The target was D,D-heptose 1,7-bisphosphate phosphatase from Actinomycetes.

Target sequence: MPHDERPAAILFDRDGTLVKDVPYNRRPELVEPVAGAREVLDRLRRAGVRVGVVTNQSGVARGLIGAEELAAVNARVEELLGPFDAWAVCPHDDADGCGCRKPAPGLVLRAAEELGADPRDCVVIGDIGRDVEAARAAGARGILVPTEVTLPEEVAAAPEVAPDLAAAVALALGSAVPVPARGAAS

Starting minibinder sequence: MSKKLKKRVKEFIELFKELQKKEGINTYKEIKKKLREFAKGKVTEKEFEKIYLEFKKSMRREYS

Predicted complex (target, then binder):
């Protein structure tokens, strides 16, 4: 039973989930962790659960973020919230037709491979529908943590929804209590 | 979204991209301040907040 067992890994979206959203961020000094993120990650590490990051960074393809700038921002995330056991970063936009840009599964599959984990034993946590869709496409479990920019249809379609990061992690670690995915029965 | 709202959201996106390239403004707090200055006298504060929320939703999908 996947929901009754501790996952091999939890894979987090970066923006809106681990750190506050800064559009096309290229300045590491602007990185600000979401409240409680460090505590949650440290508890996962003490429990022996691997943690990784899966992030779309289309600003690279669009010329808005340089590769060195992206590396510096991610290094700051690592300083504040790391160590992370895997980083999977997609630098493409929609026009590139890649297999990694969420909702495609490539970032989840890559992170799982880097961790030596079966994707079916991974949980993906993010704030928009692409995150949970990428999880499903990879065979992983997806949990949505809505923010003010999450769409109502994304909440309705998500297989699991949690009100904040701590609740999402608790749910991932083996809650037997179902979390409603929709506001009304279909 | 209404045609009028879609047009205003597009204007905010275009202004944001210019500001990011020219001034390096990145945080939503800084962006909101500049967008409010741009919109002053053009929309009510209630209209501004609605446009701004839709702008943020669009931007979240744009950069991801």
């Amino acid at each position: 039973m996947p929901h009754d067992e501790r996952p091999a890994a939890i894979l987090f979206d970066r923006d809106g989930t681990l750190v506050k959203d800064v559009p096309y961020n290229r300045r590491p000094e602007l990185v600000e962790p979401v409240a409680g993120a460090r505590e949650v990650l440290d508890r996962l590490r003490r429990a022996g659960v691997r943690v990784g990051v899966v992030t779309n960074q289309s600003g690279v393809a669009r010329g808005l973020i340089g590769a060195e700038e992206l590396a510096a921002v991610n290094a700051r995330v690592e300083e504040l919230l790391g160590p992370f056991d895997a980083w999977a970063v997609c630098p493409h936009d929609d026009a590139d037709g890649c297999g990694c840009r969420k909702p495609a599964p490539g970032l989840v599959l890559r992170a799982a491979e880097e961790l030596g984990a079966d994707p079916r034993d991974c949980v993906v946590i993010g704030d928009i529908g692409r995150d949970v869709e990428a999880a499903r496409a990879a065979g992983a479990r997806g949990i949505l943590v809505p923010t003010e920019v999450t769409l109502p249809e994304e909440v309705a379609a998500a297989p699991e929804v949690a009100p904040d990061l701590a609740a999402a992690v608790a749910l991932a670690l083996g809650s037997a209590v179902p979390v409603p995915a929709r506001g009304a029965a279909s | 979204m209404s045609k009028k709202l879609k047009k205003r959201v597009k204007e905010f996106i275009e202004l944001f991209k210019e500001l990011q390239k020219k001034e390096g403004i990145n945080t939503y707090k800084e962006i909101k301040k500049k967008l409010r200055e741009f919109a002053k006298g053009k929309v009510t504060e209630k209209e501004f907040e609605k446009i701004y929320l839709e702008f943020k939703k669009s931007m979240r999908r744009e950069y991801s």

All structures and outcomes were computed rather than measured, with each effect inferred by comparing predicted interfaces.

The first candidate carried glutamate in place of Ser64, the binder's C-terminal residue, whose backbone hydrogen-bonded to target Arg101 and Arg130. The binder bearing this substitution was predicted to perform like the starting design, which remained the incumbent, or best design so far. Glu64 kept both bonds, packed against target Asn56 and formed a salt bridge with Lys102, but it also lay near the target's Asp13 and Asp131. Repulsion from these carboxylates may have cancelled the new attraction.

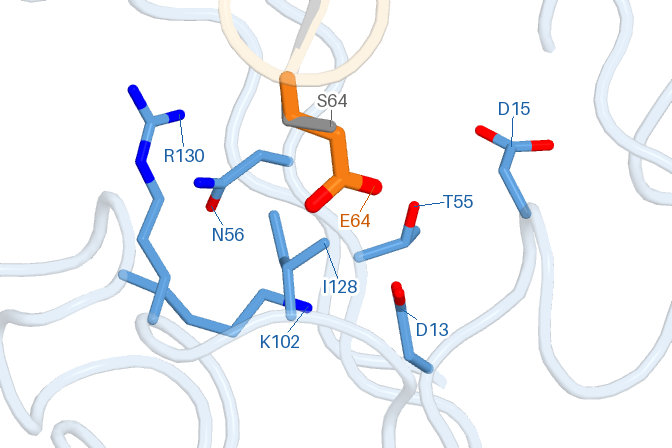
Glutamate (orange) in place of binder Ser64 (gray), with target residues including Asp13, Asn56, Lys102 and Arg130 in blue. In every panel, a dashed line is a polar contact in that particular model; the text counts only contacts that most of the models share.

Isoleucine was next tried in place of Gln20, a first-helix residue that only grazed target Tyr24, Arg26 and Leu64. When it was introduced, the predicted verdict for binding was essentially no change, and glutamine stayed. Ile20 settled against target Leu64, but this hydrophobic contact was apparently too little to matter.

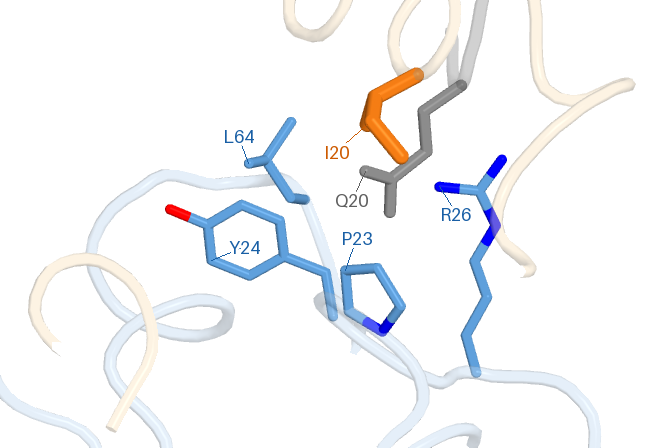
Isoleucine in place of binder Gln20, with target Pro23, Tyr24, Arg26 and Leu64.

Glutamine in place of Asn26 lengthened a binder loop residue that rested against target Leu30. In the model, this rendered the binder neither more nor less potent, and it was not kept. Gln26 maintained the packing and added a hydrogen bond to the backbone of target Tyr24, perhaps gaining little over a bond to water.

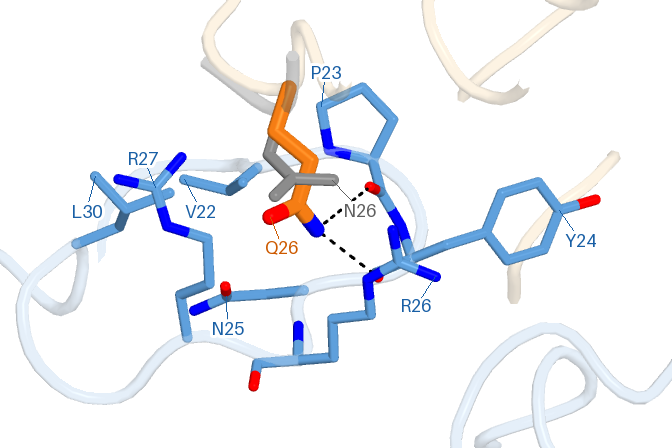
Glutamine in place of binder Asn26, with target Val22 through Arg27 and Leu30.

In the binder's third helix, histidine was put in place of Lys57, which lay against target Val149 and Leu151. The variant was compared with the incumbent, and its predicted binding was judged worse. His57 touched the same residues, but the backbone of binder Tyr63 lost a hydrogen bond to target Ser58. The local contacts did not explain the decline, although the ring may have subtly shifted the helix.

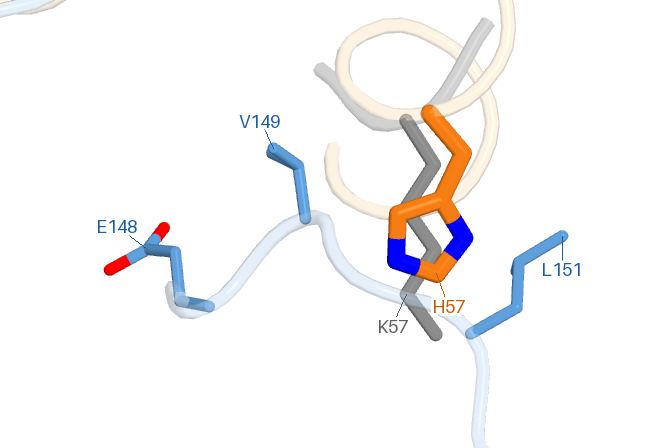
Histidine in place of binder Lys57, with target Glu148, Val149 and Leu151.

Another candidate had aspartate in place of Phe16, whose ring extended from the first helix onto target Pro23 and Tyr24. With this substitution, the modelled association seemed to hold, and the incumbent stood. Asp16 made no persistent contact with the target, while binder Tyr28 gained a hydrogen bond to target Asp21. Either the ring contributed little or the new bond made up for its loss.

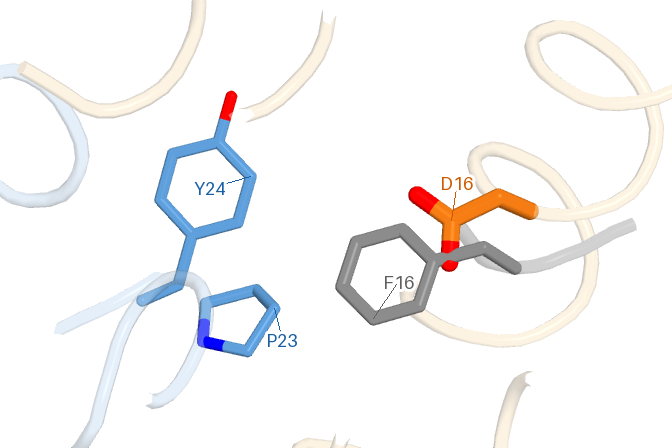
Aspartate in place of binder Phe16, with target Pro23 and Tyr24.

Lysine was then introduced in place of Arg60 in the third helix. The arginine reached into an acidic pocket of the target, forming salt bridges with Asp13 and Asp127, hydrogen-bonding to the Asp15 backbone and lying along Ile128 and Val149. According to the structural model, the substitution increased binding, and this candidate became the incumbent. Lys60 exchanged the Asp13 salt bridge for one with target Asp21, against which it also packed, and kept the other contacts. The binder backbone gained a hydrogen bond from Arg61 to target Arg101 and lost one from Tyr63 to target Ser58. Since the charge was unchanged, the compact ammonium group probably fitted among the carboxylates better than the broad guanidinium.

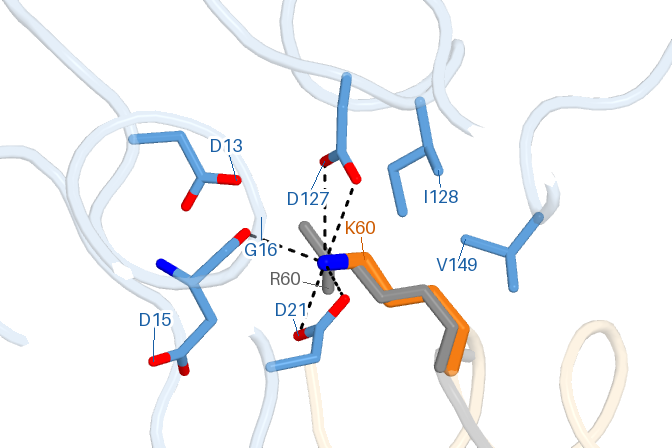
Lysine in place of binder Arg60, with target Asp13, Asp15, Asp21, Asp127, Ile128 and Val149.

The next substitution was leucine in place of the new Lys60, which paired with target Asp21 and Asp127. The binder bearing leucine was predicted to underperform the incumbent by a wide margin. Leu60 still touched target Ile128 and Val149, but the salt bridges and the bond to the Asp15 backbone were gone. A new backbone hydrogen bond from binder Glu62 to target Arg101 did not compensate, suggesting that the lysine's charged tip supplied much of its value.

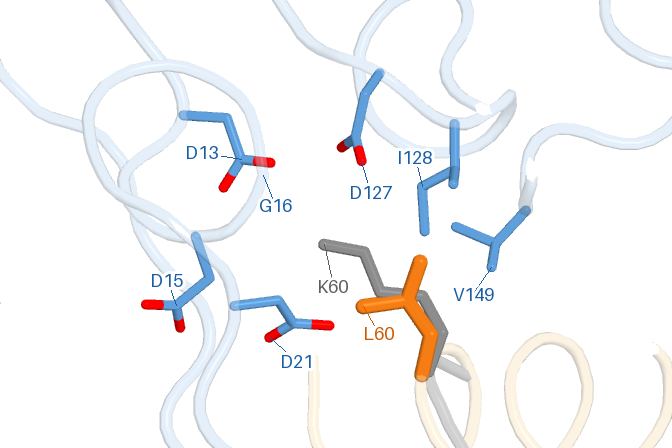
Leucine in place of binder Lys60, with target Asp21, Asp127, Ile128 and Val149.

Phenylalanine in place of Lys60 put an aromatic ring where the lysine had bridged the same target aspartates. Once it was introduced, the computed verdict for binding was impairment. Phe60 packed against target Asp15, Asp21, Asp127, Ile128 and Val149 without making polar bonds. Binder Arg61 also stopped packing against target Arg130, and binder Ser64 lost its bond to target Arg101. Filling the pocket may have softened the loss of charge, as the penalty was smaller than with leucine.

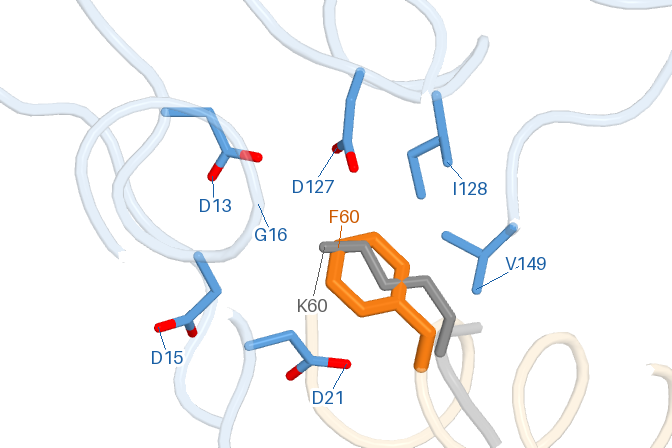
Phenylalanine in place of binder Lys60, with target Asp15, Asp21, Asp127, Ile128 and Val149.

Asparagine in place of Lys60 offered a neutral amide to the target aspartates and hydrophobic residues that surrounded the lysine. The substitution rendered the binder far less potent in the prediction. Asn60 hydrogen-bonded to target Asp21 and touched Val149 but no longer engaged Asp15, Asp127 or Ile128, and binder Arg61 again lost its packing against target Arg130. Polarity without length or charge appeared insufficient.

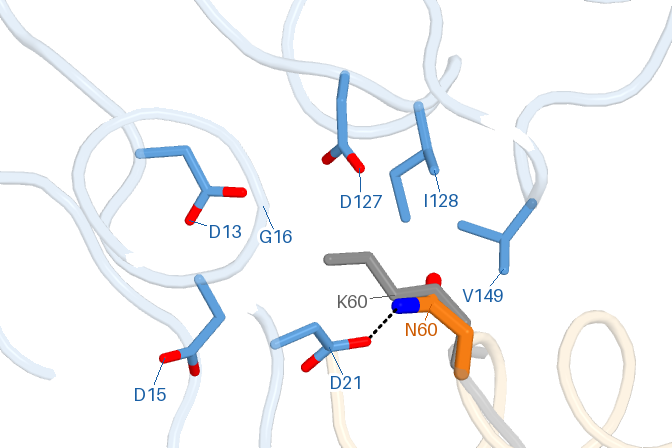
Asparagine in place of binder Lys60, with target Asp15, Asp21, Asp127 and Val149.

Phenylalanine was also tried in place of the neighboring Arg61. This arginine lay across target Ile128, Arg130 and Leu151, hydrogen-bonded to the Val149 backbone and formed a salt bridge with Glu154, while its own backbone bonded to target Arg101 and Arg130. The variant was assessed against the incumbent, and its modelled binding was judged far worse. Phe61 retained only the packing and backbone bond with target Arg130. A rigid, nonpolar ring presumably could not replace a chain that both crossed a hydrophobic surface and reached polar partners beyond it.

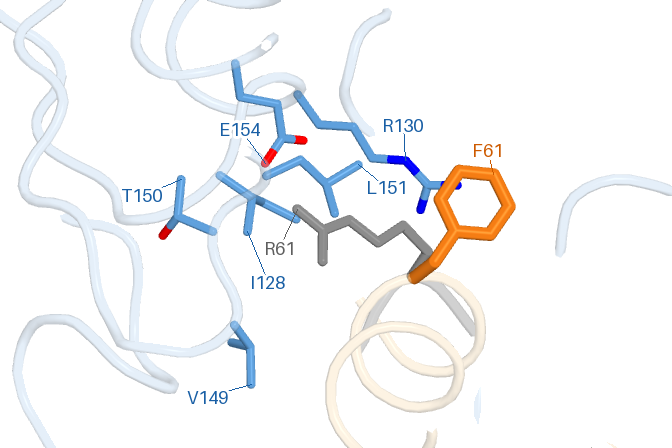
Phenylalanine in place of binder Arg61, with target Ile128, Arg130, Val149, Leu151 and Glu154.

Leucine in place of Arg61 set an aliphatic side chain where the arginine had stretched past target Ile128 and Leu151 to Glu154. With leucine, the predicted association seemed to deteriorate. Leu61 kept just the backbone bond to target Arg130, although binder Asn26 gained a hydrogen bond to the backbone of target Tyr24. Loss of the arginine's side-chain interactions was again the likely cause, but the contacts did not clearly show why leucine cost less than phenylalanine.

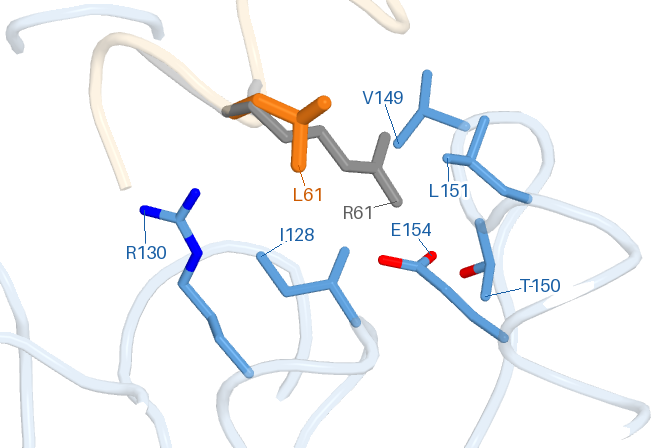
Leucine in place of binder Arg61, with target Ile128, Arg130, Leu151 and Glu154.

Back in the first helix, a candidate carried tyrosine in place of Gln20, which in the incumbent merely brushed target Tyr24 and Leu64. According to the model, tyrosine increased binding, and it joined Lys60 in a new incumbent. Tyr20 packed against target Tyr24, Arg26 and Leu64, hydrogen-bonded to the backbones of Tyr24 and Leu64, and bonded through its own backbone to target Arg26. Binder Lys21 also came to rest on target Leu64. A long ring tipped with a hydroxyl probably spanned a gap that neither glutamine nor isoleucine had filled.

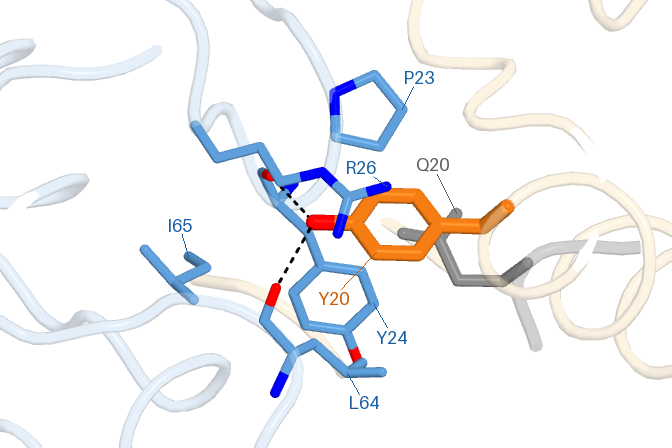
Tyrosine in place of binder Gln20, with target Pro23, Tyr24, Arg26, Leu64 and Ile65.

Arginine was then put in place of Lys57, which still leaned on target Val149 and Leu151. The binder bearing arginine was expected to perform like the incumbent, so lysine remained. Arg57 preserved the packing and added a hydrogen bond to the backbone of target Glu148. Together with the histidine result, this suggested that a long, flexible cation suited the position and that the extra bond mattered little.

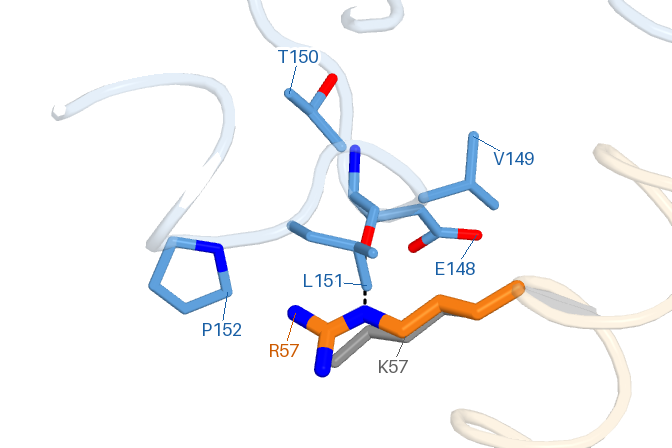
Arginine in place of binder Lys57, with target Glu148 through Pro152.

Another candidate had arginine in place of Asn26, which by then touched target Val22 and Leu30 and hydrogen-bonded to the Pro23 backbone. When it was introduced, the predicted verdict was no appreciable change, and asparagine was retained. The arginine only skimmed target Val22 and Pro23. Elsewhere, binder Leu53 gained contact with target Glu148, and binder Tyr20 lost its backbone bond to target Arg26. As with glutamine, the side chain at this loop position seemed to have little influence.

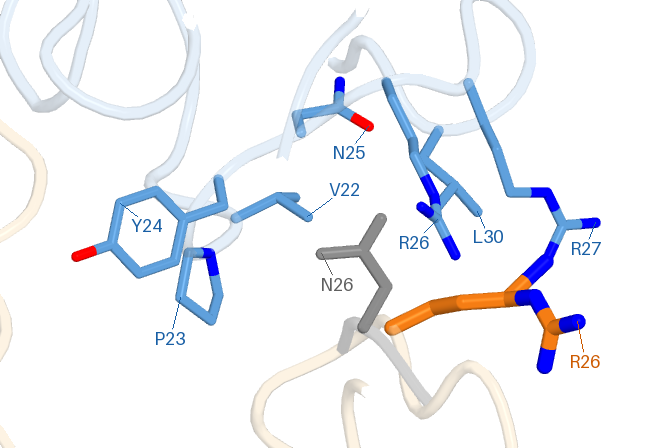
Arginine in place of binder Asn26, with target Val22 through Arg27 and Leu30.

Glycine in place of Lys60 removed the side chain that ran along target Ile128 and Val149 to Asp15, Asp21 and Asp127. This rendered the binder much less potent in the model. Gly60 made only glancing contact with target Ile128. Binder Tyr28 gained packing against target Asp21, but the binder's Tyr20 lost its backbone bond to target Arg26 and its Asn26 parted from target Leu30. The vacated pocket was the probable cause, perhaps compounded by glycine's low helix propensity.

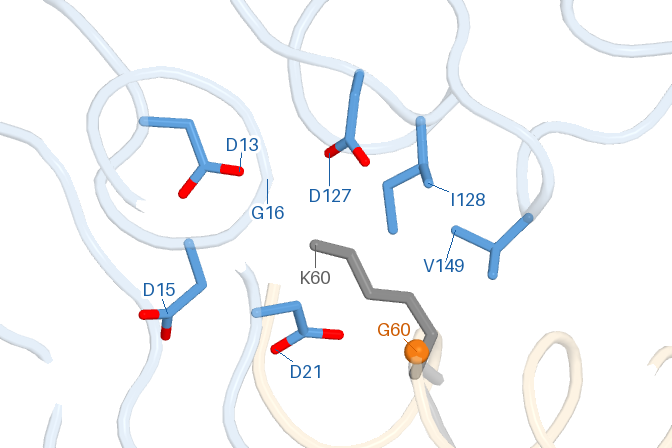
Glycine in place of binder Lys60, with target Asp15, Asp21, Asp127, Ile128 and Val149.

Arginine in place of Lys60, the partner of target Asp21 and Asp127, restored the starting residue with Tyr20 now present. The variant was weighed against the incumbent, and its computed binding was judged worse. Arg60 returned to target Asp13 and Asp127 and left Asp21, while binder Asn26 traded contact with target Leu30 for a bond to the target's Tyr24 backbone. The preference for lysine thus held in both backgrounds, plausibly because it alone formed a salt bridge with target Asp21.

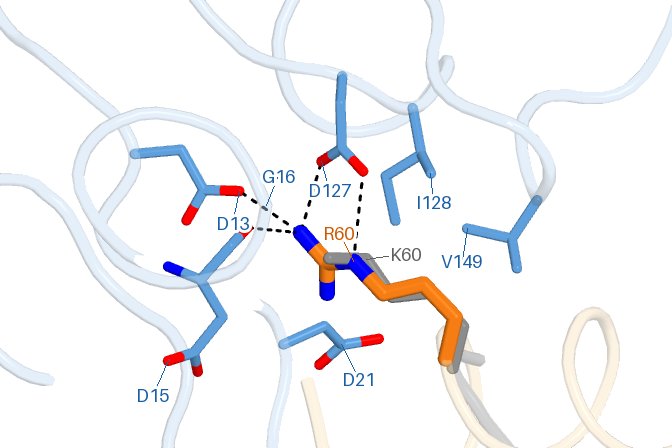
Arginine in place of binder Lys60, with target Asp13, Asp15, Asp21 and Asp127.

Tyrosine was introduced in place of Lys17, a first-helix residue with no lasting contact with the target. With this substitution, the predicted association seemed to improve, and the candidate became the incumbent. Tyr17 hydrogen-bonded to target Tyr24 and Arg62 and packed against Tyr24 and Leu64. Binder Glu62 gained a backbone bond to target Tyr24 and binder Leu53 met target Glu148, whereas binder Asn26 and Met59 lost their packing against target Leu30 and Tyr24, respectively. Lying about one helical turn from Tyr20, the new ring likely extended the same patch of contact.

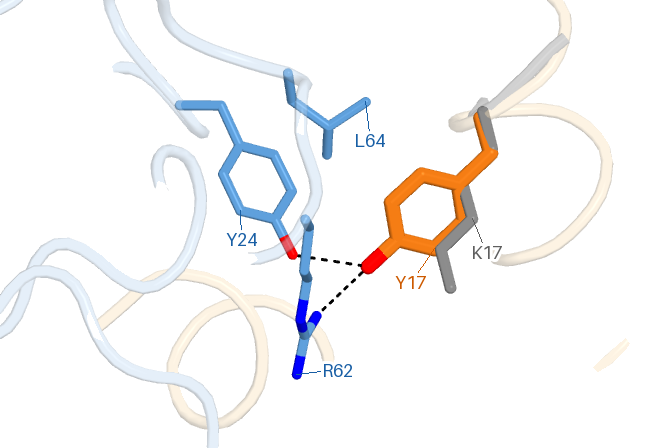
Tyrosine in place of binder Lys17, with target Tyr24, Arg62 and Leu64.

The best design overall combined tyrosine in place of Lys17, tyrosine in place of Gln20 and lysine in place of Arg60. It was predicted to bind far better than the starting design, and its interface was modelled with confidence.

Final sequence: MSKKLKKRVKEFIELFYELYKKEGINTYKEIKKKLREFAKGKVTEKEFEKIYLEFKKSMKREYS

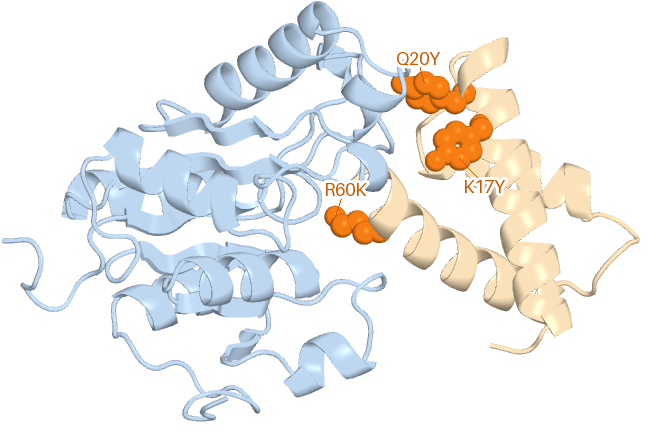
The whole final complex, with the target in pale blue, the binder in pale orange and binder Tyr17, Tyr20 and Lys60 as orange spheres.

Overall, the predictions favored a binder anchored by two adjacent cations on its third helix. Position 60 was best served by lysine, which passed target Ile128 and Val149 to pair with Asp21 and Asp127. Position 61 was best served by arginine, which crossed target Ile128 and Leu151 to reach Glu154 and the Val149 backbone. On the first helix, the predictions favored tyrosines at positions 17 and 20, combining ring packing with hydrogen bonds around target Tyr24 and Leu64. Binder Lys56, Glu62 and Tyr63 made polar contacts with target Glu148, Arg62 and Asp21, respectively, but were never varied, so their importance remained untested.

The substitutions to avoid, by the same predictions, were uncharged residues at binder positions 60 and 61, above all leucine, asparagine or glycine at 60 and phenylalanine at 61. Even arginine fell short of lysine at 60, and position 57 accepted lysine or arginine but fared worse with histidine. The substitutions tried at positions 16, 26 and 64 made little difference, even when they added a hydrogen bond or salt bridge. Predicted gains came instead from matching the cation to the target's acidic pocket and from giving underused helix positions side chains that could both pack and hydrogen-bond.